The binder covered a patch of strands and loops on the Streptomyces mobile element transfer protein, with basic side chains on one side and a glutamate beside a hydrophobic strand on the other. The binder was a nanobody, numbered here sequentially along its chain.

Target sequence: MSTNTPWPEGVIARYPTRGGATVDVTPRPKYRVPDAHTGECRGCGKLAYSERSLDTWALRHADTCRTTPRPDRA

Starting nanobody: QVQLQESGGGLVQAGGSLRLSCAASGSISSINFIDWDRQAPGKQRELVATINSRGNTHYADSVKGRFTISRDNAKNTVYLQMNSLKPEDTAVYYCNAAVLRRGGRYYDYWGQGTQVTVSS

All structures and outcomes are model predictions, and experiments might show otherwise. Target residues are labelled as such, and all others belong to the binder.

At the start, CDR1 and the nearby framework met target Arg28 and Lys30. CDR2 reached from target Glu40 to Tyr49, while CDR3 touched target Glu9 and the stretch from Thr26 to Tyr31.

## Round 1: positions 54 and 58

Arg54 to Phe and His58 to Asn, both in CDR2, were predicted to be highly detrimental to affinity. Arg54 had formed a salt bridge with target Glu40, which phenylalanine cannot do. His58 had lain against target Leu47, Ala48 and Tyr49, hydrogen bonding to the backbone of the first. The variant could not be placed reliably, and either substitution might have been responsible.

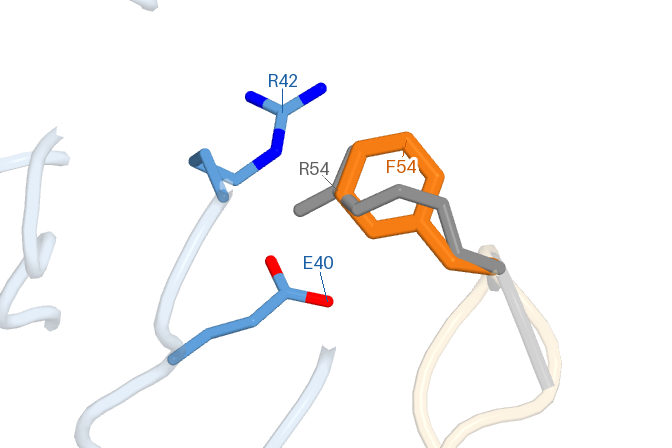
Arg54 to Phe, overlaid on the earlier pose near target Glu40 and Arg42, with the old side chain gray, the new one orange and target residues blue. The close-ups each come from a single predicted structure, whose polar contacts are dashed; some don't hold up in repeat predictions, and the text doesn't count them.

## Round 2: positions 98 and 106

With Ala98 to Ser and Tyr106 to Asn in CDR3, predicted binding was about the same as for the starting design. Serine turned a simple contact with target Arg28 into a hydrogen bond. Asparagine only grazed target Pro29, whereas tyrosine had covered it and target Thr26, and Leu100 lost target Glu9. Gains and losses may have cancelled, and neither substitution was kept.

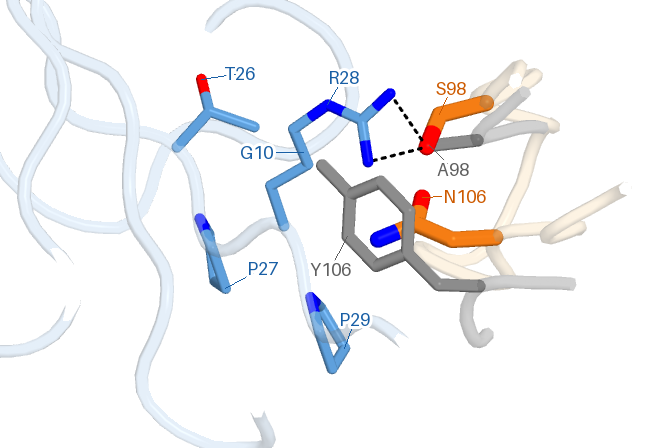
Ala98 to Ser and Tyr106 to Asn near target Thr26, Arg28 and Pro29.

## Round 3: positions 33 and 106

According to the model, Phe33 to Trp and Tyr106 to Leu enhanced recognition of the target. In CDR1, Trp33 retained target Thr26 and Arg28 but lost Thr38. Leu106 rested against target Arg28 and Pro29, and the Gly104 backbone gained a hydrogen bond to target Glu9. A broad ring and an aliphatic neighbor plausibly suited the long arginine side chain. Both were carried forward.

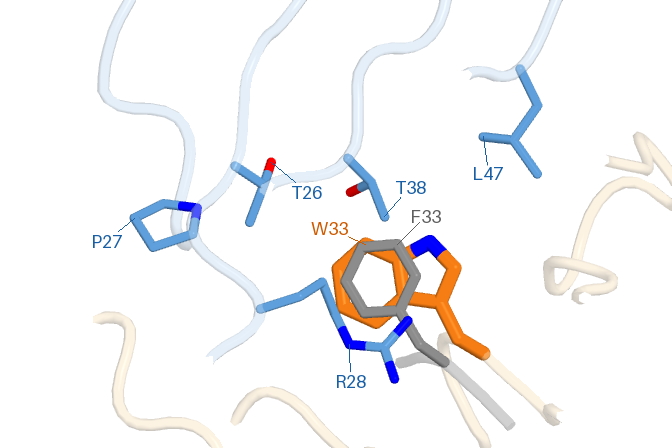
Phe33 to Trp near target Thr26, Arg28 and Thr38.

## Round 4: positions 52 and 56

Once Asn52 to Gln and Asn56 to Ser were made, the modelled interaction was severely undermined. Both CDR2 asparagines had hydrogen bonded to target Glu40. Lengthening one side chain and shortening the other may have spoiled that arrangement, though no dependable pose emerged to confirm this.

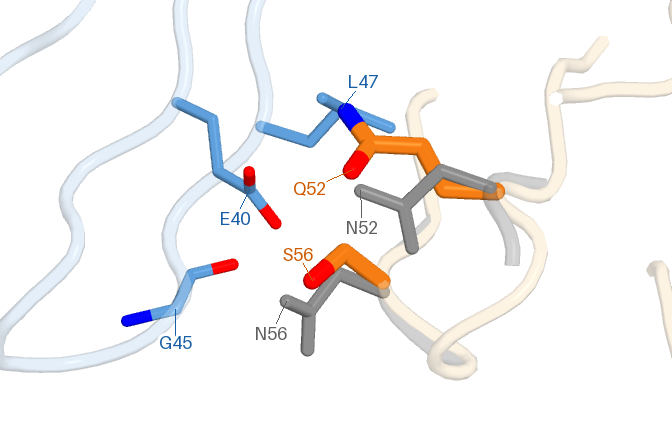
Asn52 to Gln and Asn56 to Ser, overlaid on the earlier pose near target Glu40, Gly45 and Leu47.

## Round 5: positions 102 and 106

Arg102 to Lys and Leu106 to Tyr moved predicted binding in neither direction. Either basic residue merely brushed target Glu9. Tyrosine traded target Arg28 for Pro27, hydrogen bonding to its backbone. Trp33 gained a hydrogen bond to target Thr38, and Asp108 a salt bridge to target Arg28. These brought no net benefit, and the pair was dropped.

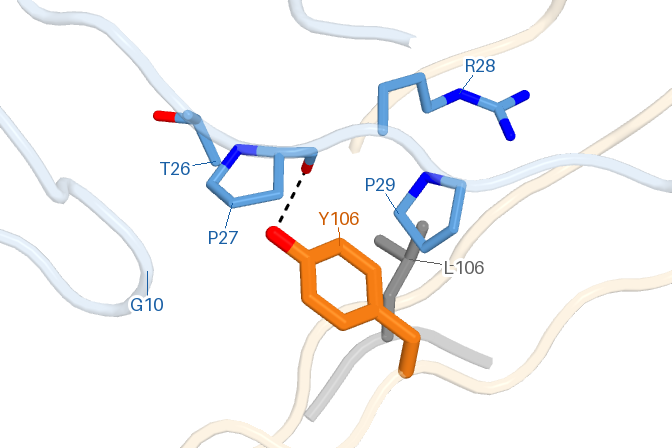
Leu106 to Tyr near target Pro27, Arg28 and Pro29.

## Round 6: positions 54 and 102

The expected effect of Arg54 to Tyr and Arg102 to Pro on affinity was strongly detrimental. Tyr54 lay against target Arg70, giving up the salt bridge to target Glu40, and Asn56 lost its bond to that glutamate. Pro102 made no lasting contact. Although Trp33 now reached target Glu40, the missing charge pair probably mattered more, and proline may also have distorted CDR3.

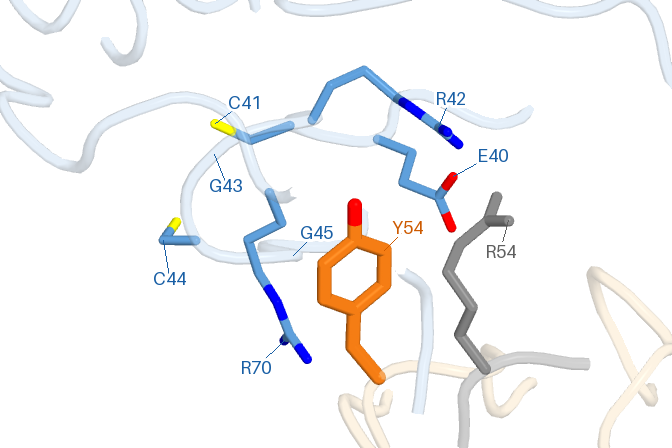
Arg54 to Tyr near target Glu40, Arg42 and Arg70.

## Round 7: positions 56 and 98

With Asn56 to Ser and Ala98 to Gly in place, predicted binding was stronger than for the best design so far. Serine gave up target Glu40, kept the hydrogen bond to the target Gly45 backbone and touched target Leu47. Glycine largely withdrew from target Arg28. Trp33 bonded to target Thr38, and Asp108 engaged target Lys30 and the backbone of target Tyr31, so smaller residues may have let the loops settle. Both were retained, which suggested that Gln52 had been the difficulty in round 4.

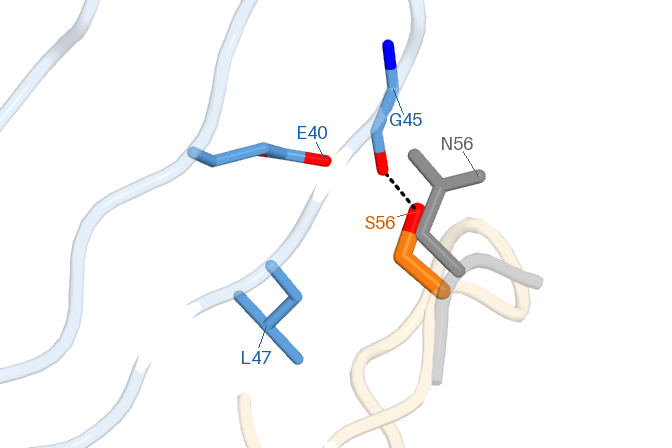
Asn56 to Ser near target Glu40, Gly45 and Leu47.

## Round 8: positions 35 and 58

In the model, Asp35 to Tyr and His58 to Tyr greatly impaired recognition. Asp35, in CDR1, had formed salt bridges with both target Arg28 and Lys30. A bulky neutral ring could supply neither, which may explain why the binder found no convincing position.

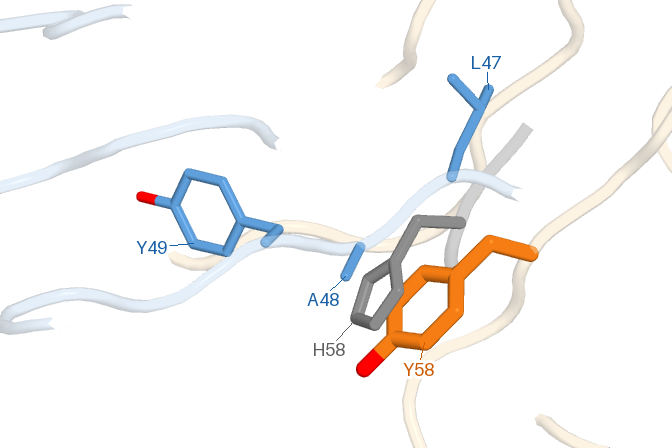
His58 to Tyr near target Leu47, Ala48 and Tyr49.

## Round 9: positions 56 and 58

After Ser56 to Asn and His58 to Tyr, the predicted interaction was preserved at about its previous strength. Asparagine recovered the bond to target Glu40. Tyrosine covered the same target residues as histidine, without the backbone hydrogen bond. Neither was kept, but the tolerance of Tyr58 pointed to Tyr35 as the likely liability in round 8.

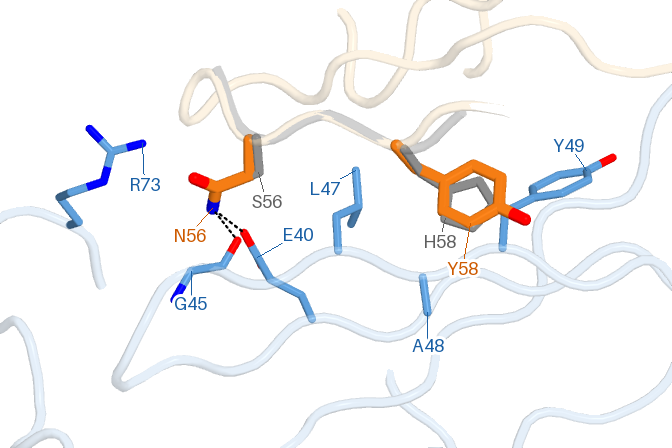
Ser56 to Asn and His58 to Tyr near target Glu40, Gly45, Leu47 and Tyr49.

## Round 10: positions 52 and 97

Asn52 to Ser and Ala97 to Pro sent predicted binding sharply downward. Serine still touched target Leu47 but no longer bonded to target Glu40. In CDR3, proline lost alanine's faint contact with target Arg28. Thr50 gained a hydrogen bond, while Trp33, Asn96 and Gly104 lost theirs. The shorter side chain, a disturbed loop or both could have been responsible.

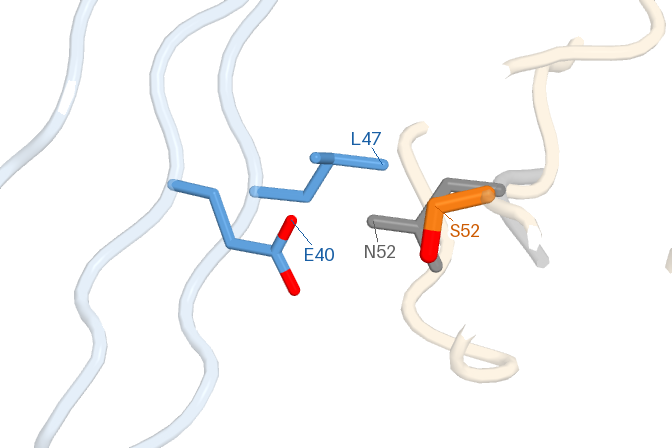
Asn52 to Ser near target Glu40 and Leu47.

## Round 11: positions 35 and 58

Asp35 to Trp and His58 to Trp had a very detrimental computed effect on affinity, leaving the binding pose uncertain. The acid facing target Arg28 and Lys30 was again removed, so whether tryptophan itself could fit at 58 remained open.

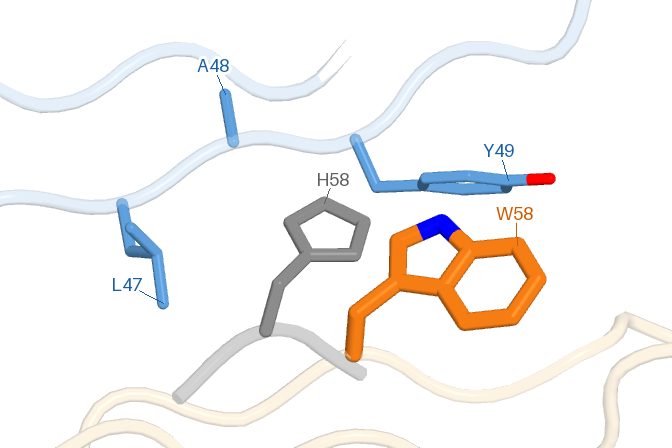
His58 to Trp near target Leu47, Ala48 and Tyr49.

## Round 12: positions 58 and 108

With His58 to Glu and Asp108 to Glu, predicted binding was far weaker, and no trustworthy complex formed. A charged carboxylate may have been a poor match for target Leu47, Ala48 and Tyr49. Lengthening Asp108 in CDR3 could equally have upset its hydrogen bond to the target Tyr31 backbone.

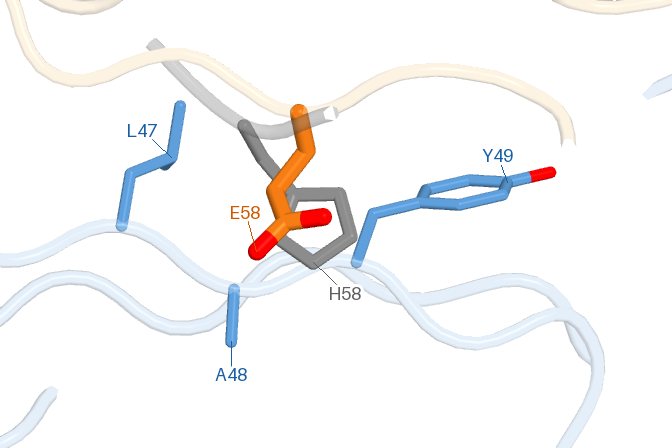
His58 to Glu near target Leu47, Ala48 and Tyr49.

## Round 13: positions 58 and 106

The model indicated that His58 to Phe and Leu106 to Val improved recognition. Phenylalanine gave up histidine's hydrogen bond but stayed against target Leu47, Ala48 and Tyr49, a surface that plausibly favored a nonpolar ring. Valine kept leucine's contacts with target Arg28 and Pro29. Their contributions could not be separated, and both went forward.

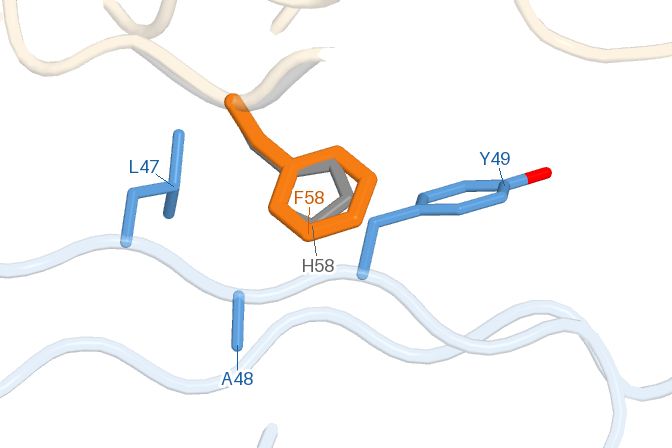
His58 to Phe near target Leu47, Ala48 and Tyr49.

## Round 14: positions 35 and 54

Once Asp35 to Asn and Arg54 to Gly were introduced, the computed interaction was badly weakened, with no reliable pose. Asparagine preserved aspartate's shape without its charge, and glycine offered target Glu40 no side chain. Salt bridges were thus removed at two sites together.

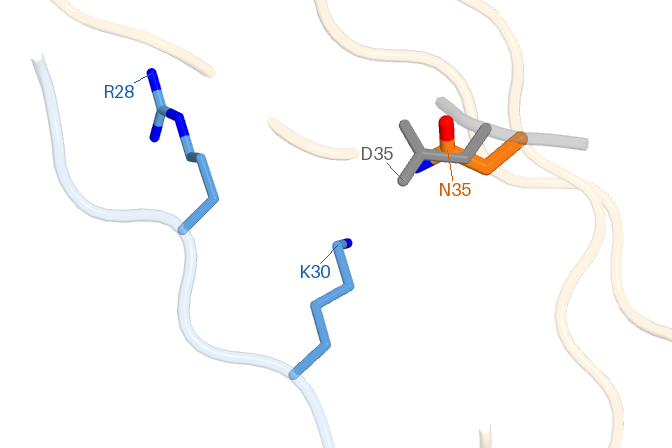
Asp35 to Asn near target Arg28 and Lys30.

## Round 15: positions 101 and 104

Arg101 to Gln and Gly104 to Pro in CDR3 shifted predicted binding downward. Glutamine, like arginine, only skimmed target Glu9, while proline lost glycine's light contact with target Glu9 and Gly10. Thr50 gained a bond to target Arg28, and Trp33 lost packing against target Thr38. These small changes did not clearly explain the decline.

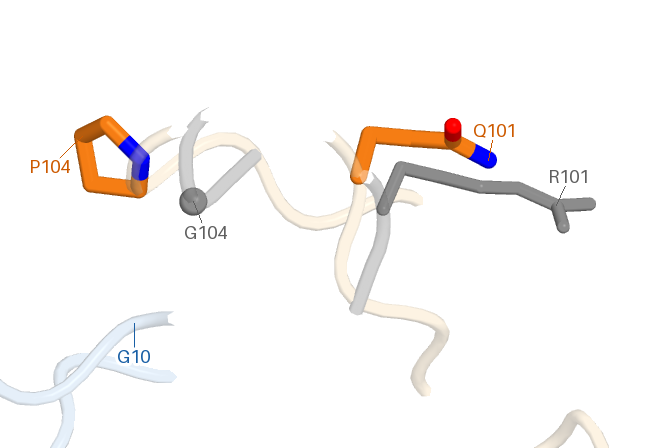
Arg101 to Gln and Gly104 to Pro near target Gly10.

## Round 16: positions 50 and 100

Thr50 to Ser and Leu100 to Ala were expected to harm affinity greatly. In CDR2, serine gained a hydrogen bond to target Arg28, which threonine had scarcely touched. However, alanine lost leucine's hold on target Glu9 and Gly10, and Trp33 lost packing against target Thr26 and Thr38. The lost packing probably outweighed the new bond.

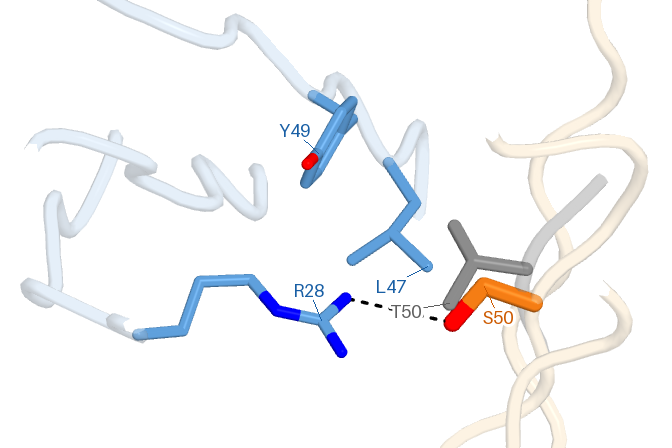
Thr50 to Ser near target Arg28, Leu47 and Tyr49.

## Round 17: positions 35 and 52

With Asp35 to Ser and Asn52 to Thr, modelled binding was much weaker and the pose unresolved. Short hydroxyl side chains probably could not replace the salt bridges to target Arg28 and Lys30 or the amide's bond to target Glu40.

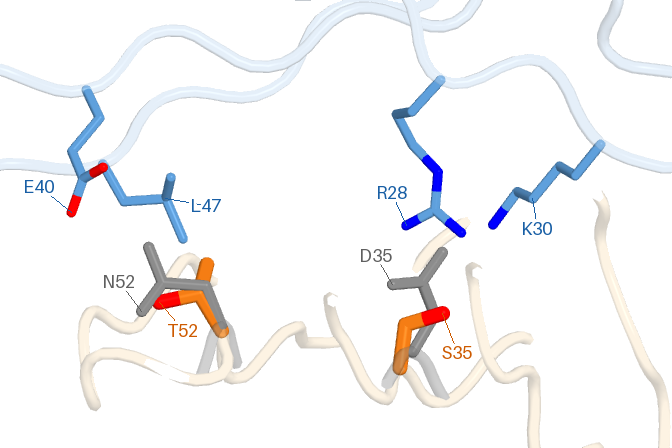
Asp35 to Ser and Asn52 to Thr, overlaid on the earlier pose near target Arg28, Lys30, Glu40 and Leu47.

## Round 18: positions 54 and 58

By prediction, Arg54 to Leu and Phe58 to Asn seriously impaired recognition, and the variant could not be positioned with confidence. As in round 1, the charge facing target Glu40 and the ring against target Leu47, Ala48 and Tyr49 disappeared together.

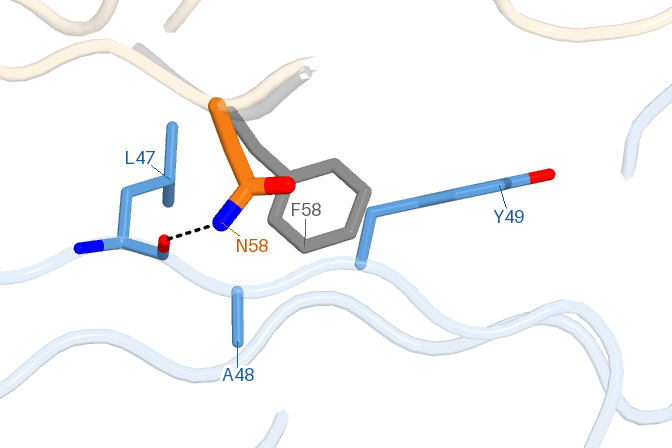
Phe58 to Asn near target Leu47, Ala48 and Tyr49.

## What the target favored

The best design overall came from round 13 and carried Trp33, Ser56, Phe58, Gly98 and Val106. Its interface was modelled with confidence, and its predicted binding was far better than at the start.

Final nanobody: QVQLQESGGGLVQAGGSLRLSCAASGSISSINWIDWDRQAPGKQRELVATINSRGSTFYADSVKGRFTISRDNAKNTVYLQMNSLKPEDTAVYYCNAGVLRRGGRVYDYWGQGTQVTVSS

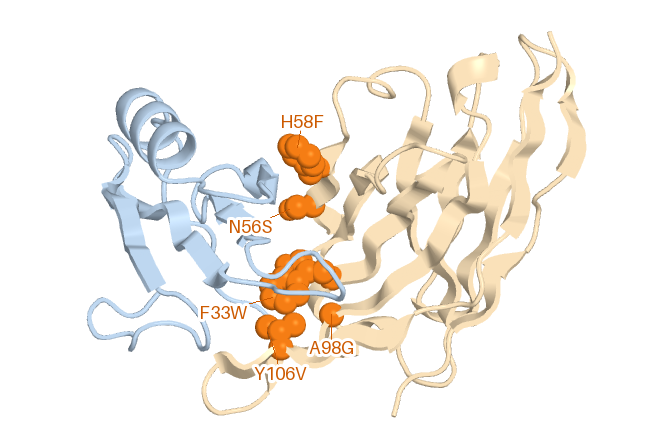
The final complex, with the target pale blue, the binder pale orange and side chains that differ from the start as orange spheres.

The predictions favored complementary charges: Asp35 against target Arg28 and Lys30, supported by the untested Asp37, and Arg54 with the amide of Asn52 against target Glu40. Arginine remained the choice at 54 despite its proximity to target Arg42. Every variant that replaced residue 35, 52 or 54 fared far worse, although each carried a second substitution.

Around these polar contacts, the predictions favored tryptophan at 33 against target Thr26, Arg28 and Thr38, and an aromatic ring, preferably phenylalanine, at 58. Small residues suited 56 and 98, a compact hydrophobic residue suited 106, and Leu100 and Asp108 appeared worth keeping. The changes to avoid were loss of the salt bridges, asparagine or glutamate at 58, and proline in CDR3. An added hydrogen bond was no guarantee of better predicted binding.